Side-chain variation in a minibinder against an Imperialibacter peptidylprolyl isomerase

The surface that the binder covered on this peptidylprolyl isomerase from Imperialibacter consisted mainly of strands and loops, where aromatic and aliphatic side chains lay among several acidic ones. The binder, 71 residues long, met it with its first helix, the following loop and part of its second helix. All structures and outcomes described here were computed predictions, and none came from a laboratory measurement.

Target sequence: MLTVQKEHIISLRYTMKDDQGVLLEDRMSGRPVEFLYGSGEILPELEANLSGMVPGDVANLNFSTELGNSLVSYFFEVVVEDVRKATESEIANGRPEGAKENTDCGPECECW

Starting binder sequence: NMERERRKREGYRRRKRDHGRMLLMFRRYRKNKEEMERLFKELGEIYESPDYDEEAFERKLRELERLMREQ

Modelled complex:
């Protein structure tokens, strides 16, 4: 198994909750979220928590930030679904190619 | 009244979800980051207003979500 590391495309599934435990989003089914590790696509703090994980691993992650005058917190349960080596083109572009490749995302595109 | 309060809370839950999405995958949204942060702040102000204006909240939330789709 490949590990989460630089120059690899990571596929994640997750749930997100607020600080009161309210479920904000459940992405454990459907299309996973894909990103290039080490490209700056996700927050460095979150990225560091994923380092070295393999497909099937689970992590519970949280972070807090200021929005206006308030501190807001989000809690993620994250499952690594897949790790693959990125192509040279993907590294040069800083993002994965595949699921929505060759499309200019229109207003209704769900590239997320 | 209870239906109105449920819609208000649901709208704010959507705002939180959208904010968490932006933070998780912030490179997708970096081009519009400042405008989106302004919208998130304004949505909070509308939500906390003594005279909550649901139409203004929903209009601004739809604008935010449009920006998130368009990058």
């Amino acid at each position: 198994m490949l590990t989460v590391q630089k120059e690899h495309i990571i596929s994640l599934r997750y749930t997100m909750k607020d600080d009161q435990g309210v479920l904000l989003e459940d992405r454990m089914s459907g299309r996973p979220v894909e990103f290039l590790y080490g490209s700056g696509e996700i927050l460095p703090e979150l990225e560091a928590n994923l380092s070295g994980m393999v497909p099937g691993d689970v992590a519970n992650l949280n972070f807090s930030t200021e929005l206006g005058n308030s501190l807001v917190s989000y809690f993620f349960e994250v499952v690594v679904e897949d790790v693959r080596k990125a192509t040279e083109s993907e590294i040069a572009n800083g993002r994965p190619e595949g699921a929505k490749e060759n499309t200019d995302c229109g207003p209704e595109c769900e590239c997320w | 009244n209870m239906e109105r309060e449920r819609r208000k809370r649901e709208g704010y839950r959507r705002r939180k979800r959208d904010h968490g999405r932006m933070l998780l995958m912030f490179r997708r949204y970096r081009k519009n980051k400042e405008e989106m942060e302004r919208l998130f702040k304004e949505l909070g102000e509308i939500y906390e207003s003594p005279d909550y204006d649901e139409e203004a909240f929903e209009r601004k939330l739809r604008e935010l979500e449009r920006l998130m789709r368009e990058q």

In the starting model, the binder's first helix ran past the target's Val22, Leu24 and Glu25 and reached its aromatic residues Tyr14, Tyr74 and Phe76. The binder's loop lay against target residues Glu41 to Leu43 and Trp112. Each step made one mutation in the parent sequence, meaning the best binder at that point, and was judged against it.

With serine in place of Met2, the binder was predicted to bind the target as before. Neither residue made a lasting contact with the target from this position at the start of the first helix, and methionine was retained.

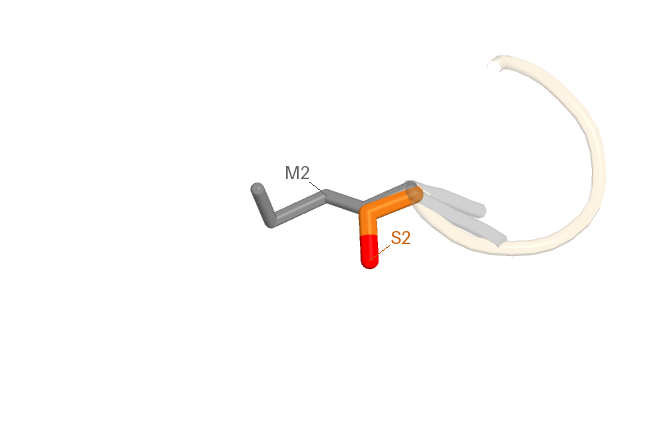
Serine in place of Met2, with the old side chain gray and the new one orange; target residues, blue in the close-ups, are too distant to appear here. The close-ups each come from a single predicted structure, whose polar contacts are dashed; a bond that most other predictions lack is treated as absent in the text.

Following the introduction of lysine in place of Phe26, predicted binding was far weaker. In the loop, phenylalanine had rested against the target's Glu41, Ile42 and Leu43, with a hydrogen bond between its backbone and that of Glu41. The variant could not be placed reliably and was discarded. A charged side chain probably suited this largely nonpolar patch poorly.

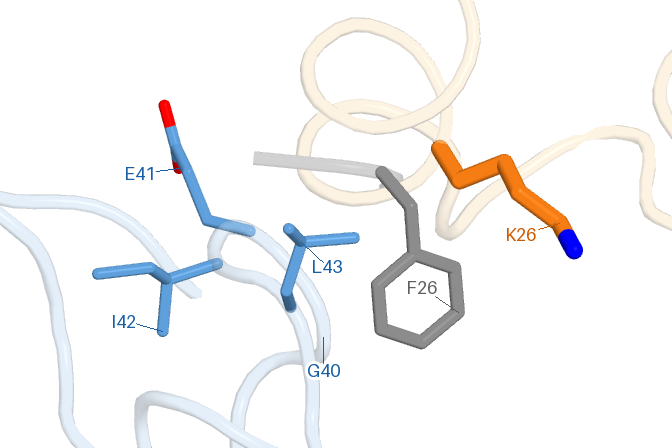
Lysine in place of Phe26, beside target residues Gly40 to Leu43.

The variant with glycine in place of Arg13 was expected to bind far less avidly than the parent sequence. Arginine had lain against the target's Val22 and Leu24, whereas the variant had no dependable bound arrangement and was dropped. Glycine removes the side chain and loosens the backbone, either of which may have unsettled this part of the first helix.

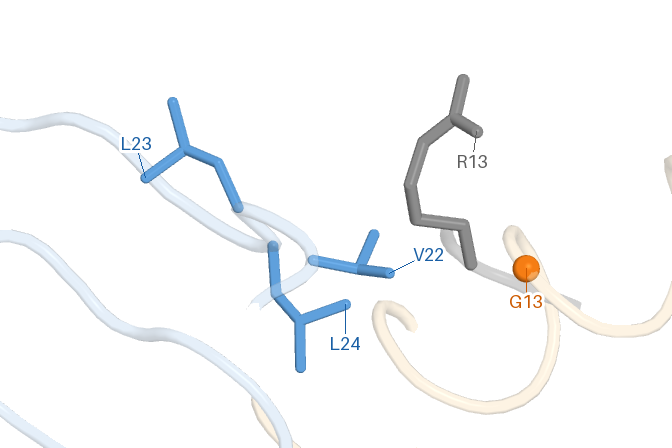
Glycine in place of Arg13, near target residues Val22, Leu23 and Leu24.

Given methionine in place of Arg21, the binder was predicted to bind much less readily. Methionine still reached from the first helix to the target's Glu25 and Trp112, but could not form arginine's salt bridge with Glu25. The binder's Leu23 and Leu24 also lost contact with the target's Tyr74 and Leu46, respectively. The charge pair therefore appeared to help seat the helix, and arginine stayed.

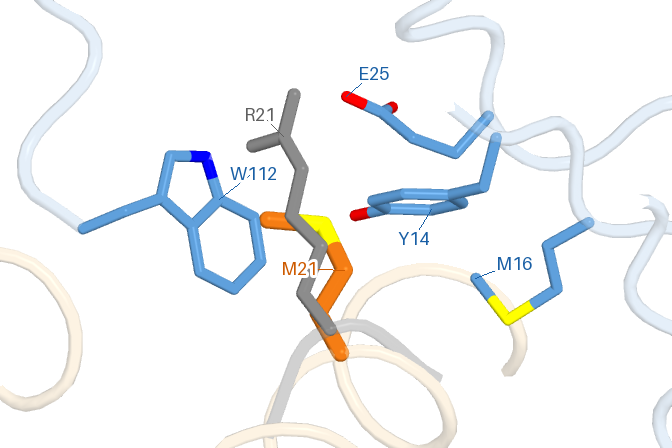
Methionine in place of Arg21, with target residues Tyr14, Met16, Glu25 and Trp112.

After tyrosine was put in place of Gly20, the binder was computed to bind far more weakly. This first-helix glycine had only grazed the target's Met16, Tyr74 and Phe76. The variant yielded no reliable complex and was set aside, plausibly because a large ring could not fit where the helix passed so close to the target.

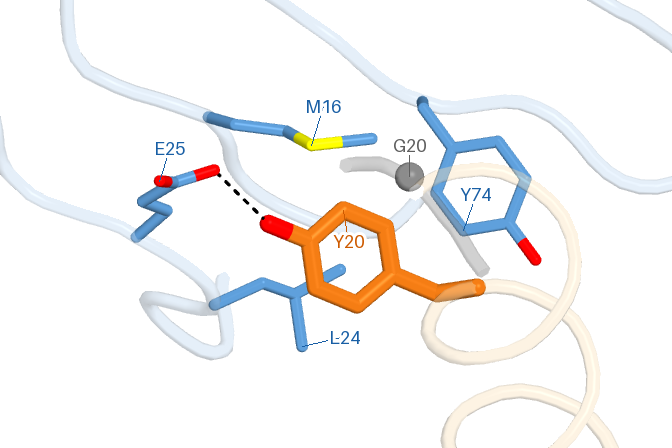
Tyrosine in place of Gly20, with target residues Met16, Leu24, Glu25 and Tyr74.

The variant with phenylalanine in place of Met25 was predicted to bind more avidly than the parent sequence. From the loop, methionine had contacted the target's Val33, Phe35 and Trp112. Phenylalanine kept Val33 and Trp112 and exchanged Phe35 for Tyr14 and Ile42, suggesting that a rigid ring filled this hydrophobic site better. Elsewhere, binder Arg28 gained contact with target Glu41, while binder Leu24 parted from target Leu46. The mutation was carried forward.

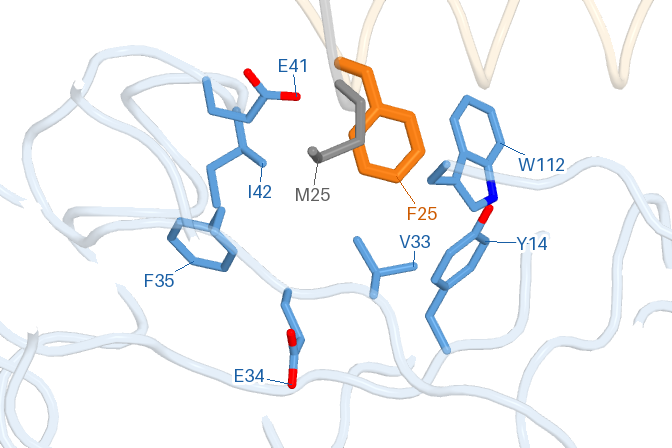
Phenylalanine in place of Met25, among target residues including Tyr14, Val33, Phe35, Ile42 and Trp112.

With proline in place of Phe26, the binder was expected to bind more readily. In the new parent sequence, phenylalanine touched only the target's Ile42, whereas proline met both Ile42 and Leu43. Proline restricts the backbone and may have held the loop in a suitable shape while keeping the contact nonpolar. Among several shifts elsewhere, binder Arg27 formed a salt bridge with target Glu41, and binder Tyr12 replaced Lys16 as the partner of target Asp18. Proline joined the parent sequence.

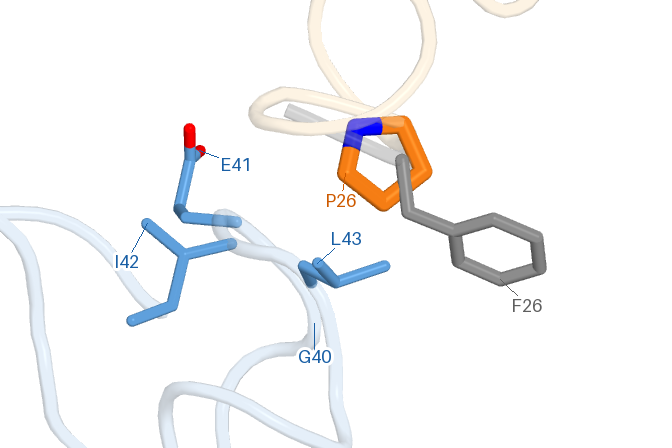
Proline in place of Phe26, beside target residues Gly40 to Leu43.

Following the introduction of lysine in place of the binder's Leu24, modelled binding was far weaker. At the end of the first helix, leucine had nestled against the target's Tyr14 and Phe76 and shared a backbone hydrogen bond with its Leu43. No trustworthy placement emerged for the variant, probably reflecting the cost of burying a charge among nonpolar residues. Leucine was kept.

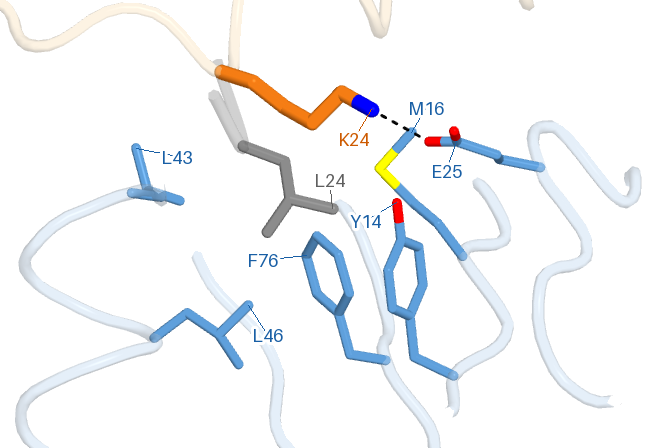
Lysine in place of binder Leu24, among target residues including Tyr14, Leu43, Leu46 and Phe76.

The variant with asparagine in place of Arg13 was expected to bind about as well as the parent sequence, and was not adopted. Arginine had touched the target's Val22, and asparagine touched the target's Leu24 instead. Taken with the glycine result, this suggested that the position needed neither length nor charge, although it benefited from having a side chain.

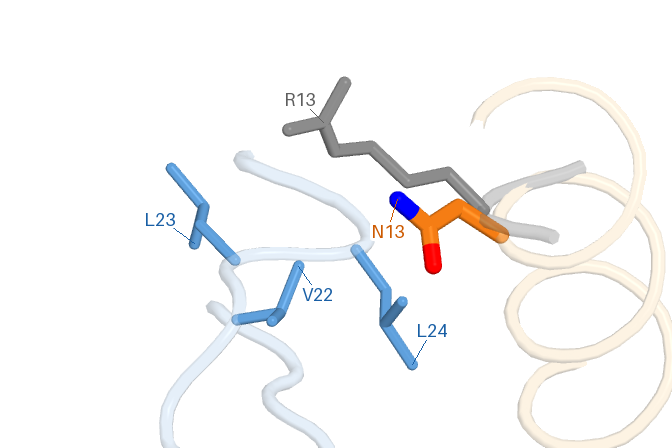
Asparagine in place of Arg13, near target residues Val22, Leu23 and Leu24.

Given alanine in place of Gly20, the binder was predicted to bind much as before. The added methyl group settled against the target's Met16 and Tyr74, which glycine had only brushed, while other changes included the loss of contact between binder Arg17 and target Glu25. There seemed to be room for a methyl group, though not for tyrosine's ring. Glycine remained.

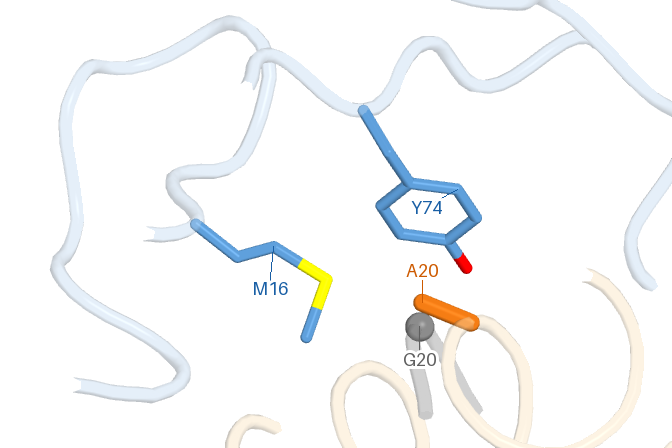
Alanine in place of Gly20, with target residues Met16 and Tyr74.

After aspartate was put in place of Tyr12, computed binding was about as strong as before. Tyrosine's hydrogen bond from the first helix to target Asp18 disappeared, and aspartate found no stable partner. Binder Lys16 regained its salt bridge with Asp18, which may have compensated. The parent sequence was unchanged.

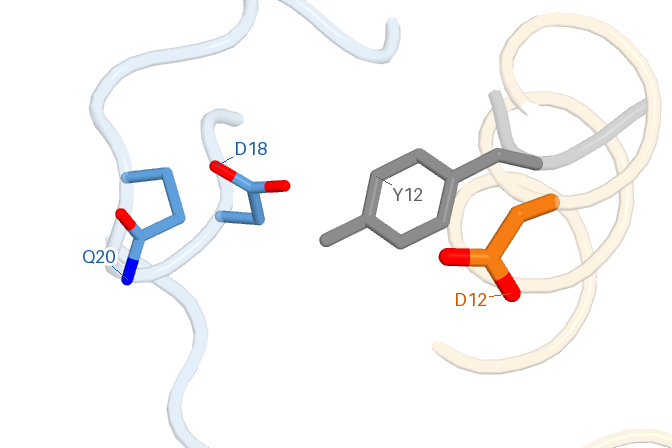
Aspartate in place of Tyr12, near target residues Asp18 and Gln20.

The variant with glutamate in place of His19 was predicted to bind about as avidly as the parent sequence. Both residues lay against the target's Leu67 and Tyr74 and hydrogen-bonded to Tyr74, so glutamate apparently filled the same role in the first helix despite its charge. Histidine was retained.

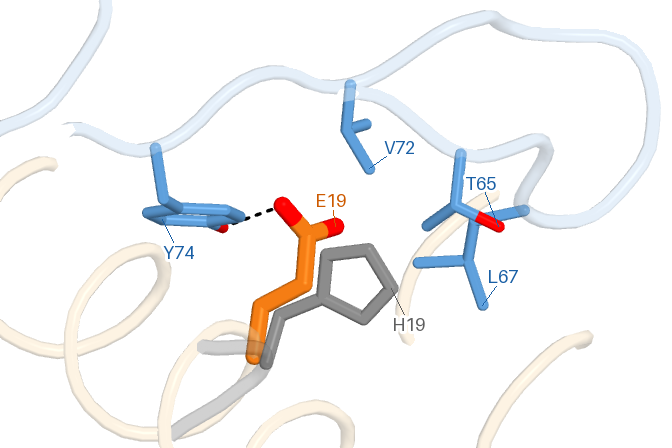
Glutamate in place of His19, with target residues Thr65, Leu67, Val72 and Tyr74.

With lysine in place of Pro26, the binder was expected to bind less readily. Lysine made a backbone hydrogen bond with target Glu41 but lost proline's contacts with the target's Ile42 and Leu43. As in the earlier step with lysine here, a flexible, charged residue seemed ill matched to the patch, and it was rejected.

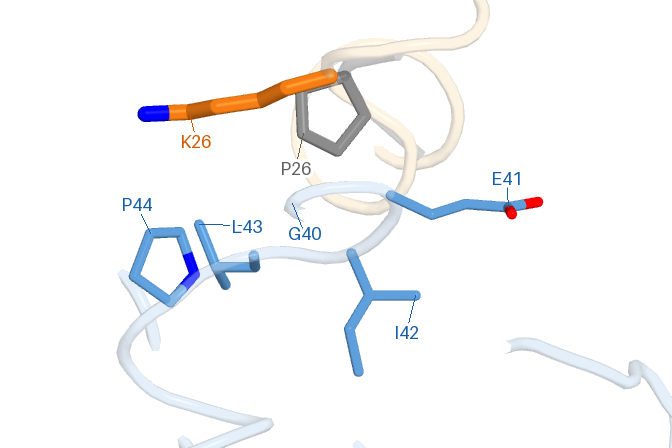
Lysine in place of Pro26, beside target residues Gly40 to Pro44.

Following the introduction of arginine in place of Lys41, predicted binding was essentially as strong as before. From the second helix, lysine had touched the target's Gly68, and arginine reached Leu67 as well. The exchange preserved the charge, the added contact brought no evident benefit, and lysine stayed.

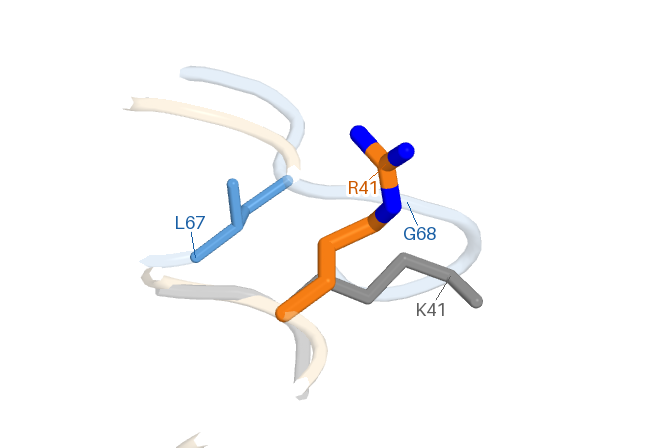
Arginine in place of Lys41, near target residues Leu67 and Gly68.

The variant with methionine in place of Pro26 was expected to bind less avidly than the parent sequence. Methionine kept the contacts with the target's Ile42 and Leu43 and added Pro44, so local packing did not explain the decline. Binder Arg27, however, lost a hydrogen bond to the backbone of target Gly94. Proline was retained, its advantage perhaps lying in backbone restraint as well as nonpolar character.

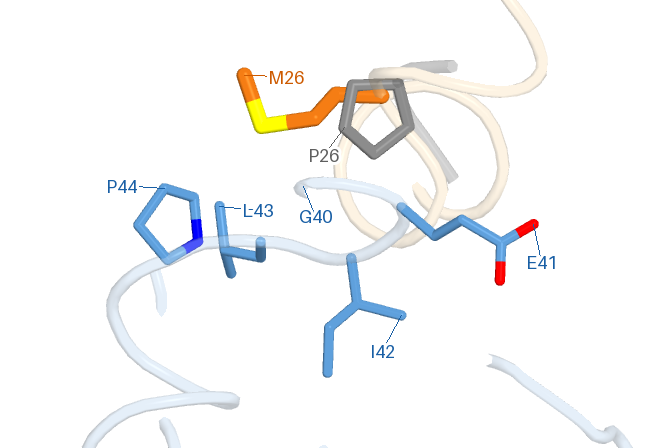
Methionine in place of Pro26, beside target residues Gly40 to Pro44.

Given leucine in place of Arg15, the binder was predicted to bind more readily. Arginine had made no persistent contact from this first-helix position, whereas leucine rested on the target's Leu67. Binder Tyr12 also moved onto Leu67, leaving target Asp18 to pair with binder Lys16. Binder Lys41 gained a hydrogen bond to the backbone of target Gly68, although binder Arg27 lost its salt bridge with target Glu41. Better nonpolar cover of Leu67 was a plausible cause of the gain, and the mutation was carried forward.

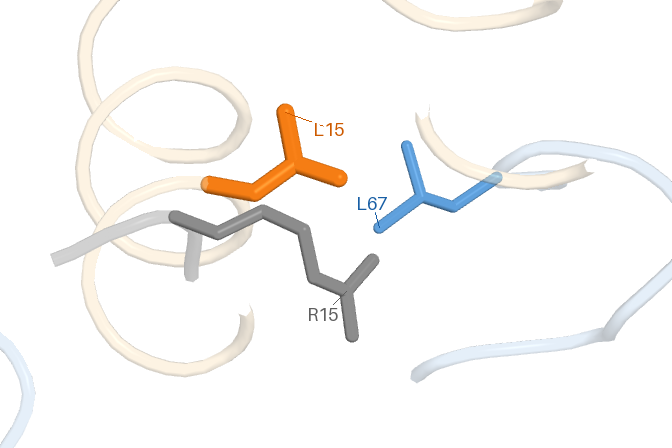
Leucine in place of Arg15, with target residue Leu67.

After aspartate was put in place of Arg17, modelled binding was about as strong as before. Arginine had reached from the first helix to the target's Leu24 and Glu25. Aspartate kept the former contact but brought a like charge close to Glu25. Binder Arg13 also lost a hydrogen bond to the target backbone, and binder Phe25 lost contact with target Trp112. The contacts did not explain why this was tolerated, and arginine was kept.

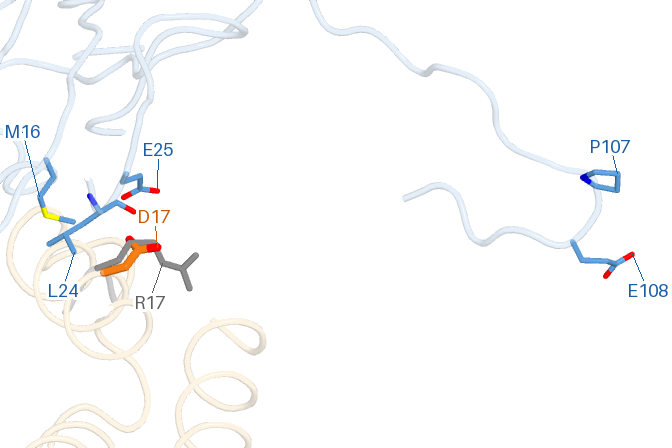
Aspartate in place of Arg17, near target residues including Leu24, Glu25 and Glu108.

The best design overall combined phenylalanine in place of Met25, proline in place of Phe26 and leucine in place of Arg15. Its interface was modelled with confidence, and it was predicted to bind far better than the starting design.

Final binder sequence: NMERERRKREGYRRLKRDHGRMLLFPRRYRKNKEEMERLFKELGEIYESPDYDEEAFERKLRELERLMREQ

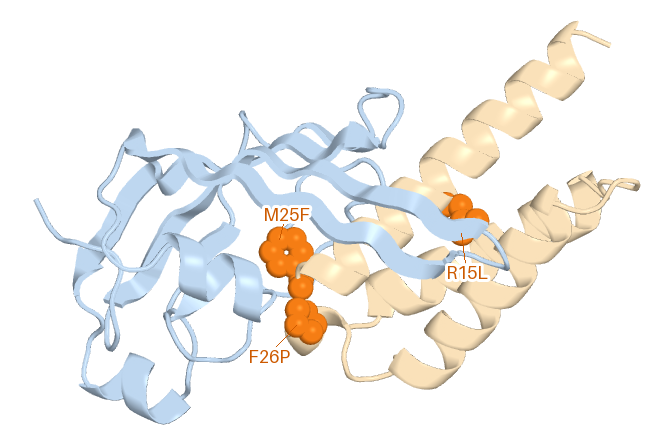
The whole final complex, with the target pale blue, the binder pale orange and the side chains that differ from the start shown as orange spheres.

Taken together, the predictions favored a nonpolar center where the binder's first helix met its loop. This comprised leucine at position 24 against the target's Tyr14 and Phe76, phenylalanine at 25 among the target's Tyr14, Val33, Ile42 and Trp112, and proline at 26 against the target's Ile42 and Leu43. Along the helix, they favored arginine at 21 to pair with target Glu25, leucine at 15 to cover target Leu67, and a residue as small as glycine or alanine at 20. Binder positions 2, 12, 17, 19 and 41 each tolerated the one alternative tried, and position 13 accepted asparagine. The changes to avoid, on the same predictions, were lysine at 24 or 26, methionine in place of the proline at 26 or the arginine at 21, a bulky ring at 20, and glycine at 13.